Editing a minibinder against a MaoC-like protein

The target is a MaoC-like domain-containing protein from Candidatus Tectomicrobia.

Target sequence: MSEQVEYFEDIEVGDELEELEICPTTEDVKRFVVVARMDNLRFTDDAYAKGEGLSGAIIPGNMSLGFLSRMVAEFFPLGTVVNLTANFRATVPHNTPLICGGVVTEKQEQDGDNVVFCDLQLTNEDGDRYVQGTAQVALPKRD

Starting binder: SREEAREELKEIFENGTEEEIIEIAKELAEILYGIDPDEEFDFDYDDDRFLTLMAIVLAFSEAEDGESASVTVEFNGKKITVEVYY

Here is the predicted structure of the unmutated complex.
């Protein structure tokens, strides 16, 4: 991570978050489904997933949101994420380079709360969108 | 079973020991955040990333395929809401 924003005063609407590049492997997904107690074979078995009408085994939605949250946490090291949303637009294949991206859309300062709103997205290298989401991040003020 | 597995995770978060919860958080941090949890992750529940990761996992444990879910997790006075839409 080469870019970070610590304080509410240091971010502006329209600022882009530092992109996060990931390539979740089949082995990554197999580890994740054990921890998250997700035993649906659509996440680990290509034949099963194709039987459900998918192109093959897919990355779980919560795993994808986890990577988006990583990008947010790395960009705002003093931030507290208070809300995350995700809309799942397309299924995400294994072993595919993905790009987490985001942009600041709003800043609110109300009653001692300093909250930055971000739009988030998960795409492949061609820009095909898999996930669209938002984050609300509470940031400290300088001093 | 799948239903039993999901109920186990929910039970651990709601009624589990601190050690059980921390073990799950360590694995999530390694898988999702690519960090060494023993070096970079504060497991005394002061790390906001811990709450974020647990809320994400619980939001999907409550949802059936093709259904939206909303989960609010509160721990040590900190709160996060995760909302998922299909």
């Amino acid at each position: 991570m080469s870019e970070q924003v610590e304080y509410f005063e240091d971010i502006e609407v329209g600022d882009e978050l530092e992109e996060l590049e990931i390539c979740p492997t089949t082995e990554d997904v197999k580890r994740f489904v054990v921890v998250a107690r997700m035993d649906n074979l659509r996440f680990t078995d290509d034949a099963y997933a194709k039987g459900e009408g998918l192109s093959g085994a897919i990355i779980p939605g919560n795993m994808s949101l986890g990577f988006l949250s990583r990008m947010v946490a790395e960009f705002f090291p003093l931030g507290t994420v208070v809300n995350l949303t995700a809309n799942f637009r397309a299924t995400v294949p294994h072993n595919t380079p993905l790009i987490c991206g985001g942009v600041v859309t709003e800043k609110q300062e109300q009653d001692g709360d300093n909250v930055v709103f971000c739009d988030l997205q998960l795409t492949n290298e061609d820009g095909d969108r898999y996930v669209q989401g938002t984050a609300q991040v509470a940031l400290p003020k300088r001093d | 079973s799948r239903e039993e597995a999901r109920e186990e995770l929910k039970e651990i978060f709601e009624n589990g020991t601190e050690e059980e919860i921390i073990e799950i958080a360590k694995e999530l941090a390694e898988i999702l955040y690519g960090i060494d949890p023993d070096e970079e992750f504060d497991f005394d529940y002061d790390d906001d990333r811990f709450l974020t990761l647990m809320a994400i996992v619980l939001a999907f444990s409550e949802a059936e395929d093709g259904e939206s879910a909303s989960v609010t997790v509160e721990f040590n006075g900190k709160k996060i809401t995760v909302e998922v839409y299909y």

All the structures and binding effects described here are predicted by computation, and none has been measured.

What does p.Arg2Glu + p.Tyr86Leu do to the starting binder, our first reference? Its Arg2 lies against target Asp39 and hydrogen-bonds to it through the backbone, while its terminal Tyr86 rests on target Phe88.

Prediction: Computed binding goes up, and this mutant becomes the reference. Glu2 still touches Asp39 and adds a hydrogen bond to target Asn40, while Leu86 keeps the Phe88 contact. Either the new bond or a better hydrophobic fit could be responsible.

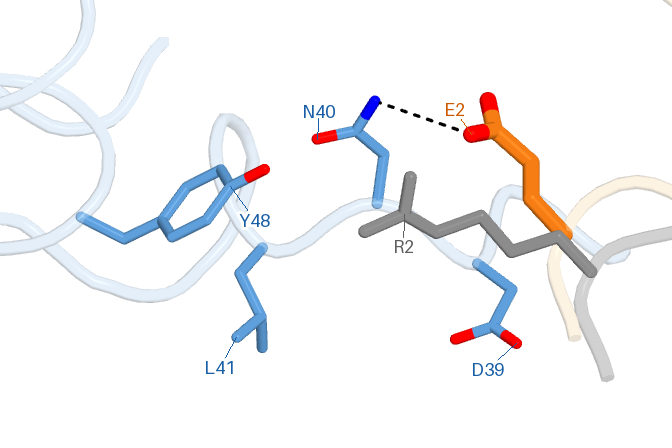
Close-up of p.Arg2Glu near Asp39 and Asn40, with the old side chain gray, the new one orange and target residues blue. These views use one predicted model apiece and draw its polar contacts as dashes; the discussion ignores those that don't recur across predictions.

How does p.Glu39Lys + p.Tyr85Glu compare? The binder's loop residue Glu39 has no lasting target contact. Tyr85, in its second strand, pairs backbones with target Ala86 and leans on Asn87.

Prediction: The modelled interaction is essentially unchanged, so the reference stays. Lys39 is also free of the target. Glu85 bonds to the backbones of Ala86 and Phe88 and hydrogen-bonds to Asn87, suggesting that strand pairing needs no ring here.

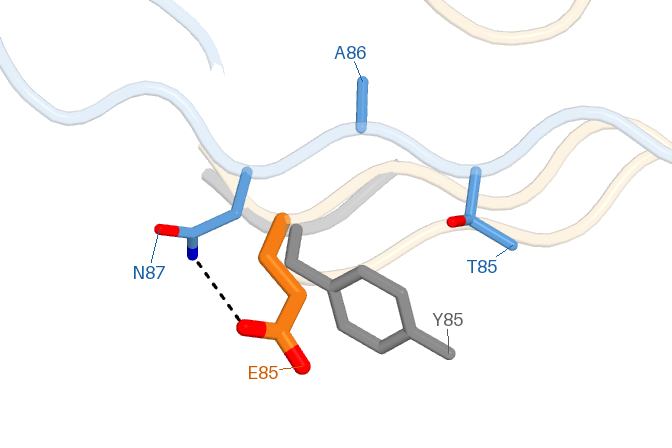
p.Tyr85Glu beside target Thr85, Ala86 and Asn87.

What about p.Tyr33Leu + p.Phe60Met? Tyr33, in the binder's second helix, touches and hydrogen-bonds to target Ser69 and Arg70. Phe60, in the third, covers target Gly61, Asn62 and Phe88.

Prediction: This mutant is a poorer predicted binder. Met60 keeps the same neighbours, but Leu33 loses Ser69, and binder Leu32 loses a backbone bond to Arg70. Removing the tyrosine's polar contacts is a plausible cause, though methionine may also fit less well than a flat ring.

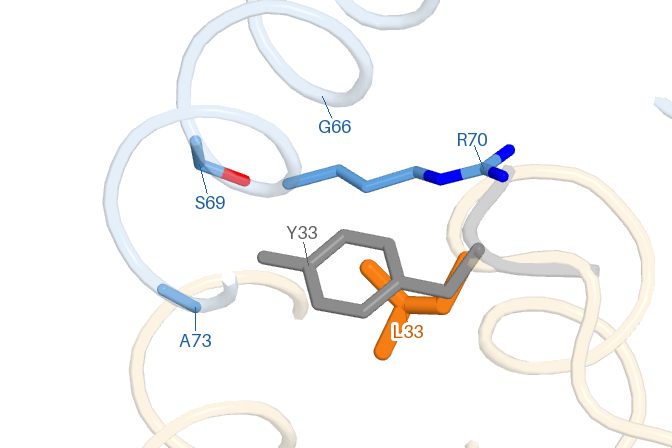
p.Tyr33Leu with target Gly66, Ser69, Arg70 and Ala73.

Where does p.Glu30Ser + p.Val57Phe lead? Binder Glu30 forms a salt bridge with target Arg31, and Val57, in the third helix, touches target Ala36.

Prediction: Computed binding holds about level. Ser30 only grazes Arg31, while Phe57 reaches target Phe32 and Asn62 as well as Ala36. Added packing may offset the lost bridge, or neither may matter much.

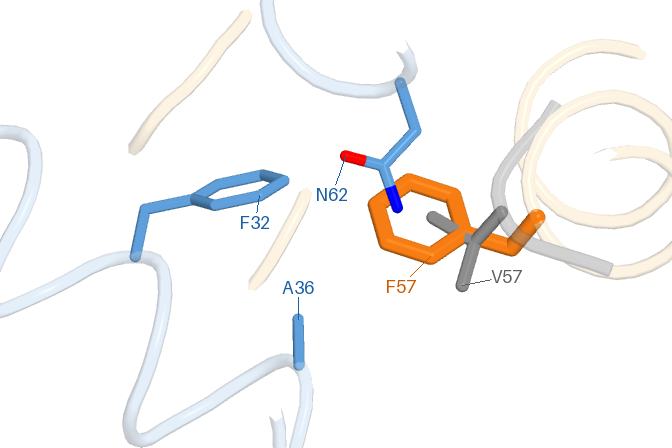
p.Val57Phe among target Phe32, Ala36 and Asn62.

Does p.Asp48Asn + p.Val73Leu move anything? Asp48, in the third helix, hydrogen-bonds to target Thr80. Val73, in the binder's first strand, makes no regular contact.

Prediction: Predicted affinity stays much the same. Asn48 touches Thr80 without the hydrogen bond, and Leu73 remains off the interface. That bond and the negative charge appear dispensable.

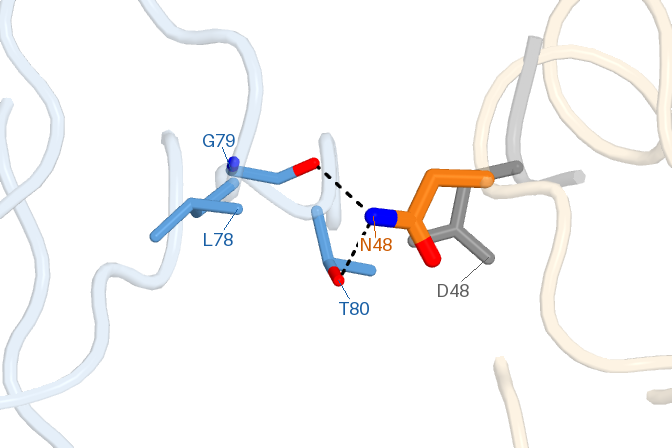
p.Asp48Asn near target Leu78, Gly79 and Thr80.

What follows from p.Ala5Gly + p.Thr81Gln? Ala5, in the first helix, sits against target Arg37, and binder Thr81 pairs backbones with target Val82 and Leu84.

Prediction: The modelled interaction hardly changes. Gly5 nearly loses Arg37, while Gln81 preserves the pairing and adds a hydrogen bond to target Asn83. Such an exposed bond may gain little over bonding to water.

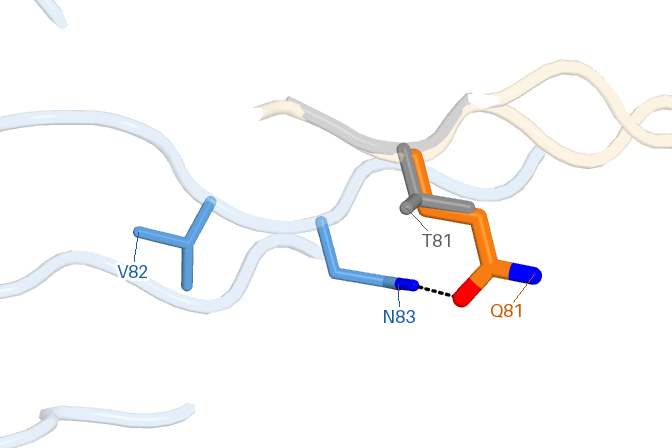
p.Thr81Gln beside target Val82 and Asn83.

And p.Ala5Tyr + p.Ile56Phe? Binder Ala5 touches target Arg37, while Ile56, in the third helix, nestles among target Asn62, Leu65 and Leu84.

Prediction: Computed binding goes down sharply, and the reference stands. Tyr5 extends to target Asp39. Phe56 keeps both leucines but trades Asn62 for Gly66 and Ser69, and binder Tyr33 no longer packs against Ser69. The ring at 56 may crowd its neighbour, although Tyr5 could share the blame.

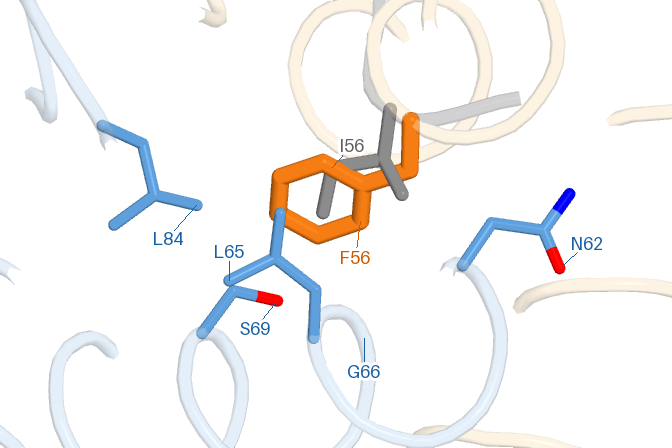
p.Ile56Phe among target Asn62, Leu65, Gly66, Ser69 and Leu84.

How does p.Asp48Asn + p.Tyr85Asp fare? Binder Asp48 bonds to target Thr80, and Tyr85 pairs with target Ala86 while touching Asn87.

Prediction: This is about as good a predicted binder as the reference. Asn48 now bonds to the backbone of target Val81. Asp85 loses Asn87 but retains the pairing, again suggesting that the backbone is what counts at 85.

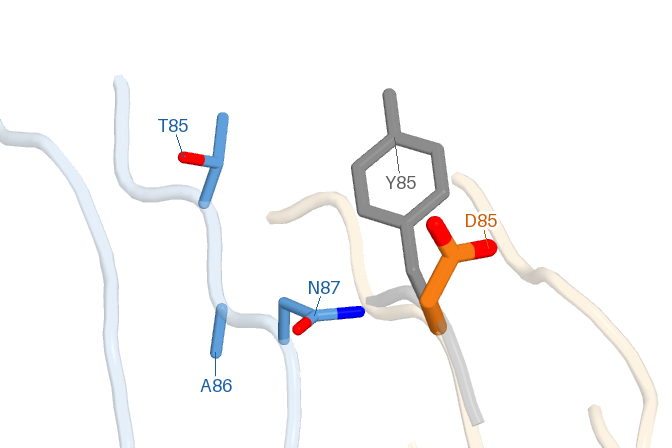
p.Tyr85Asp next to target Thr85, Ala86 and Asn87.

What happens with p.Val57Met + p.Glu83Lys? Binder Val57 touches target Ala36. Glu83, in the second strand, pairs backbones with target Leu84 and Ala86, hydrogen-bonds to Asn83 and touches Thr85.

Prediction: Predicted affinity rises, making this the new reference. Met57 leaves Ala36 for target Phe32 and Asn62, and Lys83 keeps only the backbone pairing. Phenylalanine reached those same residues without a gain, so methionine's flexibility may help, or the charge reversal at 83 may. The contacts cannot decide.

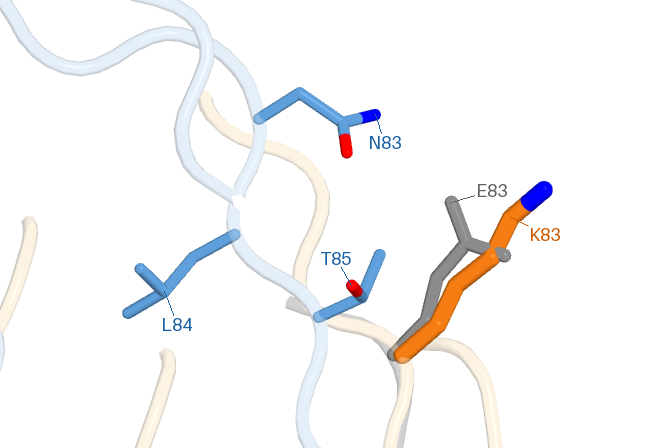
p.Glu83Lys opposite target Asn83, Leu84 and Thr85.

What is the effect of p.Glu30Lys + p.Met57Ala? Binder Glu30 makes the salt bridge to target Arg31, and Met57 lies against target Phe32 and Asn62.

Prediction: The modelled interaction gets weaker. Lys30 makes no lasting contact, and Ala57 merely brushes Asn62. A positive charge near Arg31 and an underfilled space at 57 are both plausible costs.

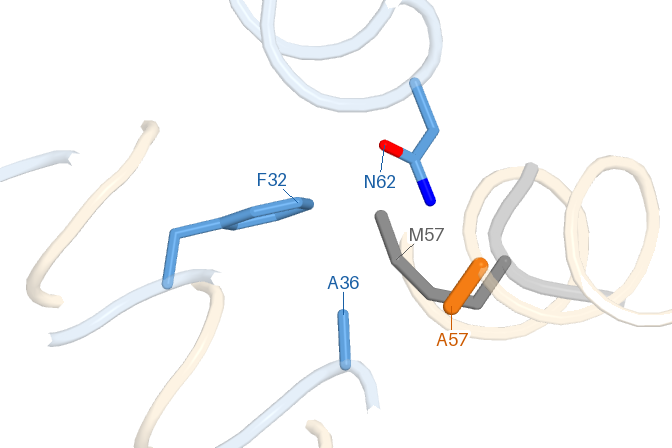
p.Met57Ala with target Phe32, Ala36 and Asn62.

What should we expect of p.Ser1Gly + p.Ile56Leu? Binder Ser1 makes a backbone hydrogen bond to target Asp39, and Ile56 contacts target Asn62, Leu65 and Leu84.

Prediction: Predicted affinity falls. Gly1 scarcely meets Asp39, and Leu56 holds only Leu65. Leucine is the same size as isoleucine but branches differently, so this site may select for shape. The loosened N-terminus could also contribute.

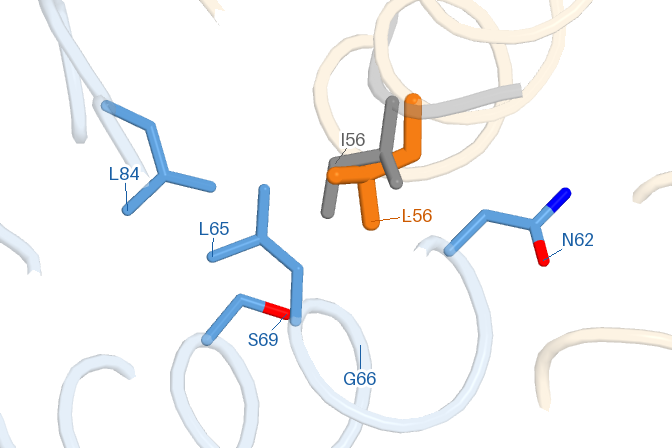
p.Ile56Leu among target Asn62, Leu65, Gly66, Ser69 and Leu84.

How about p.Tyr45Glu + p.Tyr85Glu? The binder's loop residue Tyr45 has no regular target partner. Tyr85 pairs with target Ala86 and Phe88 and touches Asn87.

Prediction: There is no clear shift in computed binding. Glu45 stays off the interface, while Glu85 keeps the pairing and bonds to Asn87. Neither ring seems necessary.

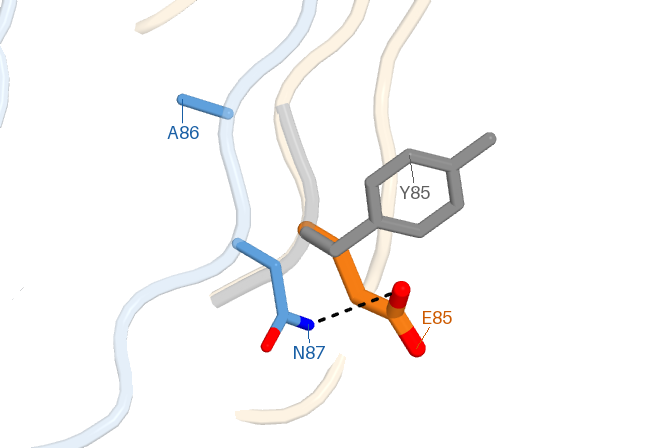
p.Tyr85Glu beside target Ala86 and Asn87.

What comes of p.Tyr33Asn + p.Val82His? Binder Tyr33 hydrogen-bonds to target Ser69 and Arg70, while binder Val82, in the second strand, lightly touches target Leu65 and Leu84.

Prediction: This is a far poorer predicted binder. Asn33 bonds to Arg70 but loses Ser69, and His82 only skims target Val81, Asn83 and Leu84. Binder Glu30 also loses its salt bridge. Asparagine is probably too short to replace tyrosine, and histidine may be too bulky or polar for the space at 82.

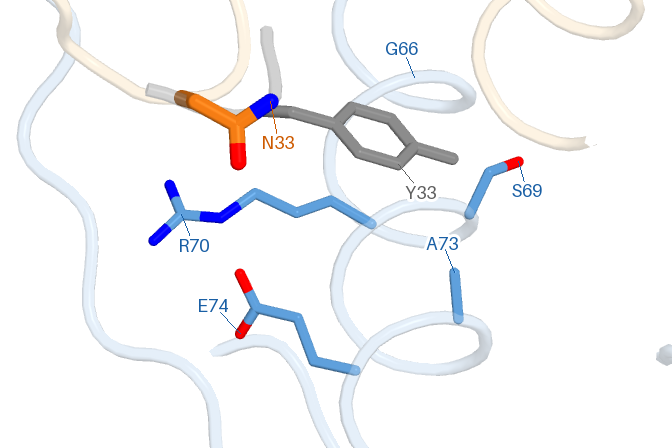
p.Tyr33Asn near target Ser69, Arg70, Ala73 and Glu74.

Where does p.Glu2Ser + p.Asp48Asn land? Binder Glu2 touches target Asp39 and hydrogen-bonds to Asn40, and Asp48 bonds to target Thr80.

Prediction: Predicted affinity is roughly steady. Ser2 hydrogen-bonds to Asp39 instead, and Asn48 to the backbone of target Val81. Both positions seem to accept alternative polar partners.

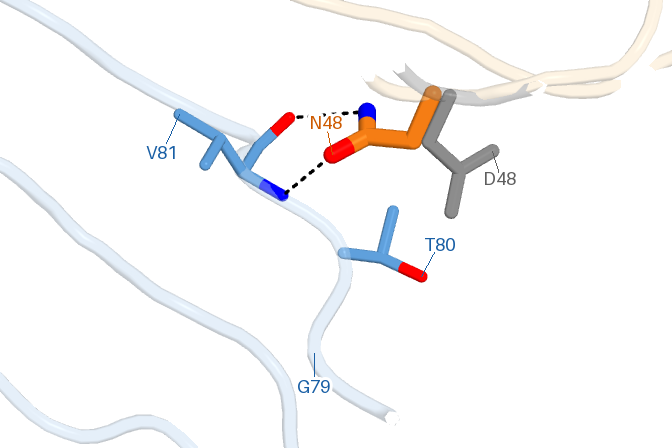
p.Asp48Asn alongside target Gly79, Thr80 and Val81.

What does p.Leu28Ile + p.Leu53Glu bring? Leu28, in the second helix, rests on target Phe32 and Val35. Leu53, in the third, just reaches target Ser69.

Prediction: Computed binding goes down. Ile28 loses Phe32, and Glu53 gains a hydrogen bond to Ser69 while binder Tyr33 loses one. Glutamate may compete with the tyrosine and be costly to bury, and the lost packing at 28 may matter too.

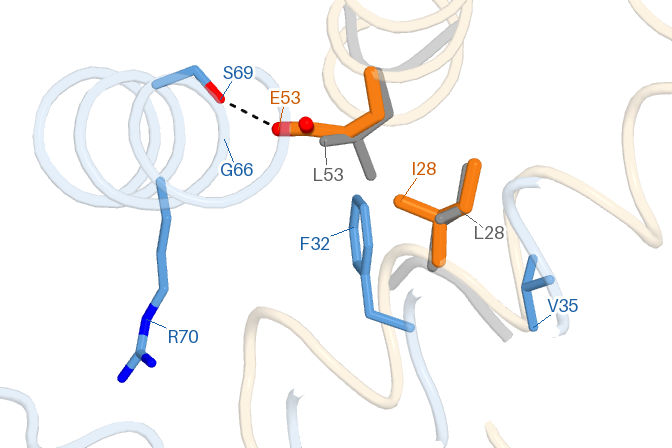
p.Leu28Ile + p.Leu53Glu with target Phe32, Val35, Gly66, Ser69 and Arg70.

How does the binder respond to p.Leu9Thr + p.Val82Tyr? Its Leu9, in the first helix, lies on target Ala36 and Arg37, and its Val82 grazes target Leu65 and Leu84.

Prediction: The modelled interaction gets much weaker. Thr9 bonds to the backbone of Ala36, Tyr82 presses against Leu84, and binder Glu2 and Glu8 lose packing contacts. Both mutants with a ring at 82 suffer badly, hinting that there is little room there, though neither isolates that edit.

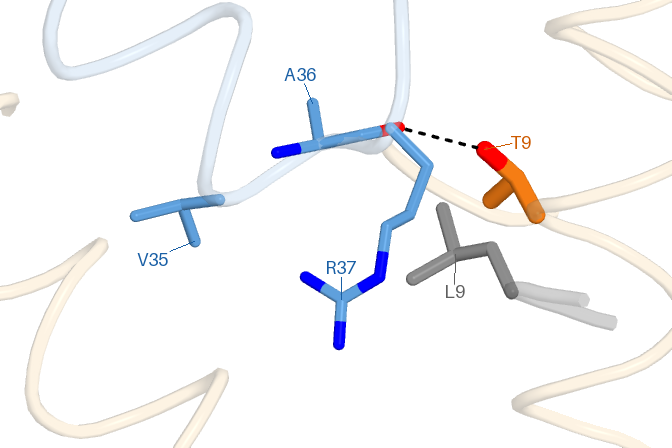
p.Leu9Thr near target Val35, Ala36 and Arg37.

What about p.Leu9Asp + p.Ile12Val? Binder Leu9 contacts target Ala36 and Arg37, and Ile12, further along the same helix, brushes Arg37.

Prediction: Computed binding is about the same, although neither new residue keeps a target contact and binder Glu2 loses Asp39 and Asn40. The first helix apparently contributes little, which points to Tyr82 as the likelier problem in the previous mutant.

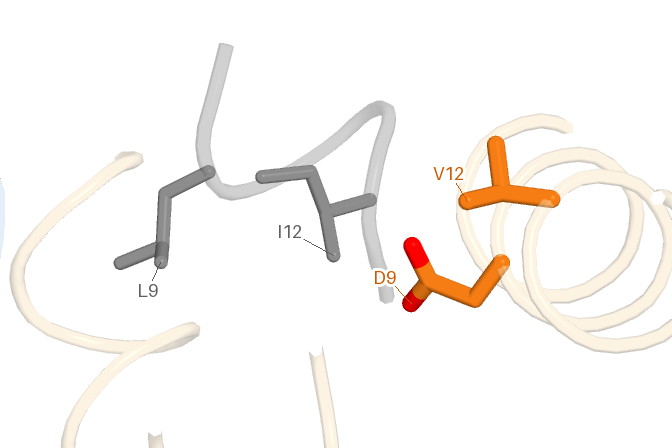
p.Leu9Asp + p.Ile12Val, with the old binder laid onto the new pose and no target residue near enough to draw.

How does p.Tyr33Phe + p.Phe60Met turn out? Binder Tyr33 bonds to target Ser69 and Arg70, and Phe60 covers target Gly61, Asn62 and Phe88.

Prediction: Predicted affinity falls. Phe33 still lies against Arg70 but loses the hydrogen bonds, while Met60 keeps its neighbours. This suggests that the tyrosine hydroxyl matters. However, both the Leu33 and Phe33 mutants carry Met60, which could itself account for the drop.

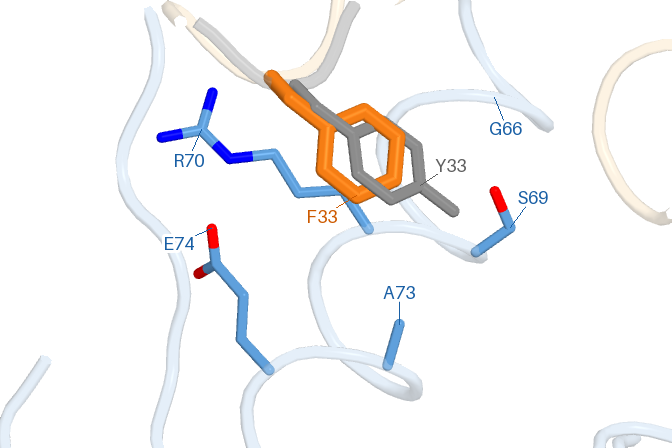
p.Tyr33Phe near target Ser69, Arg70, Ala73 and Glu74.

What does p.Leu9Ile + p.Ile80Val do? Binder Leu9 touches target Ala36 and Arg37, and Ile80, in the second strand, rests on target Val81 and Val82.

Prediction: The modelled interaction is comparable to that of the reference, which stays. Ile9 keeps only Arg37, and Val80 has just a light hold on the two valines. These peripheral contacts seem to tolerate trimming.

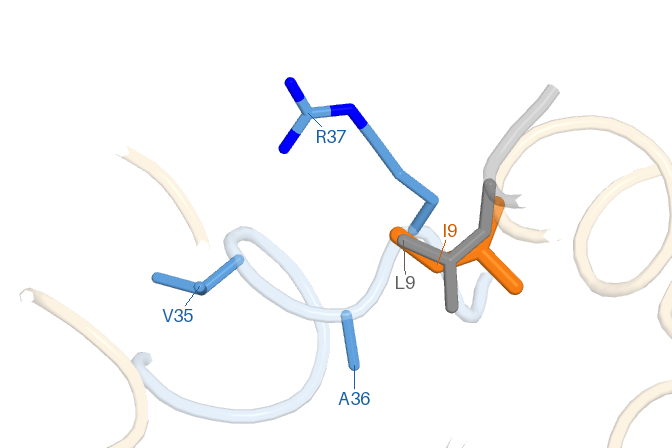
p.Leu9Ile beside target Val35, Ala36 and Arg37.

The best design overall carries p.Arg2Glu + p.Val57Met + p.Glu83Lys + p.Tyr86Leu. It is a better predicted binder than the start, and its interface is modelled with confidence.

Final binder: SEEEAREELKEIFENGTEEEIIEIAKELAEILYGIDPDEEFDFDYDDDRFLTLMAIMLAFSEAEDGESASVTVEFNGKKITVKVYL

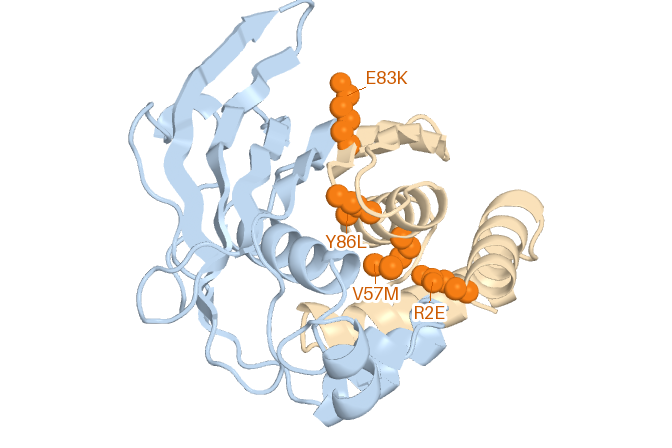
The final complex, with the target pale blue, the binder pale orange and side chains that differ from the start as orange spheres.

What, then, does this target want? With the caution that every edit came in a pair, the predictions favor a closely fitted hydrophobic core. Binder Leu28, Ile31, Leu32 and Met57 surround target Phe32, Ile56 fits against target Leu65 and Leu84, and Phe60 meets target Phe88. Beside them, they favor tyrosine at binder position 33, long enough and polar enough to bond to target Ser69.

They also favor a binder strand whose residues 81, 83 and 85 pair backbones with target residues 82 to 88. Polar side chains suit those positions, with lysine at 83 in the best design, while a small valine is favored at 82. Binder position 48 and much of the first helix are forgiving. The changes to avoid are those that accompany predicted losses: rings at binder 56 or 82, different branching at 28 or 56, alanine at 57, methionine at 60, lysine at 30, glutamate at 53, and replacing Tyr33.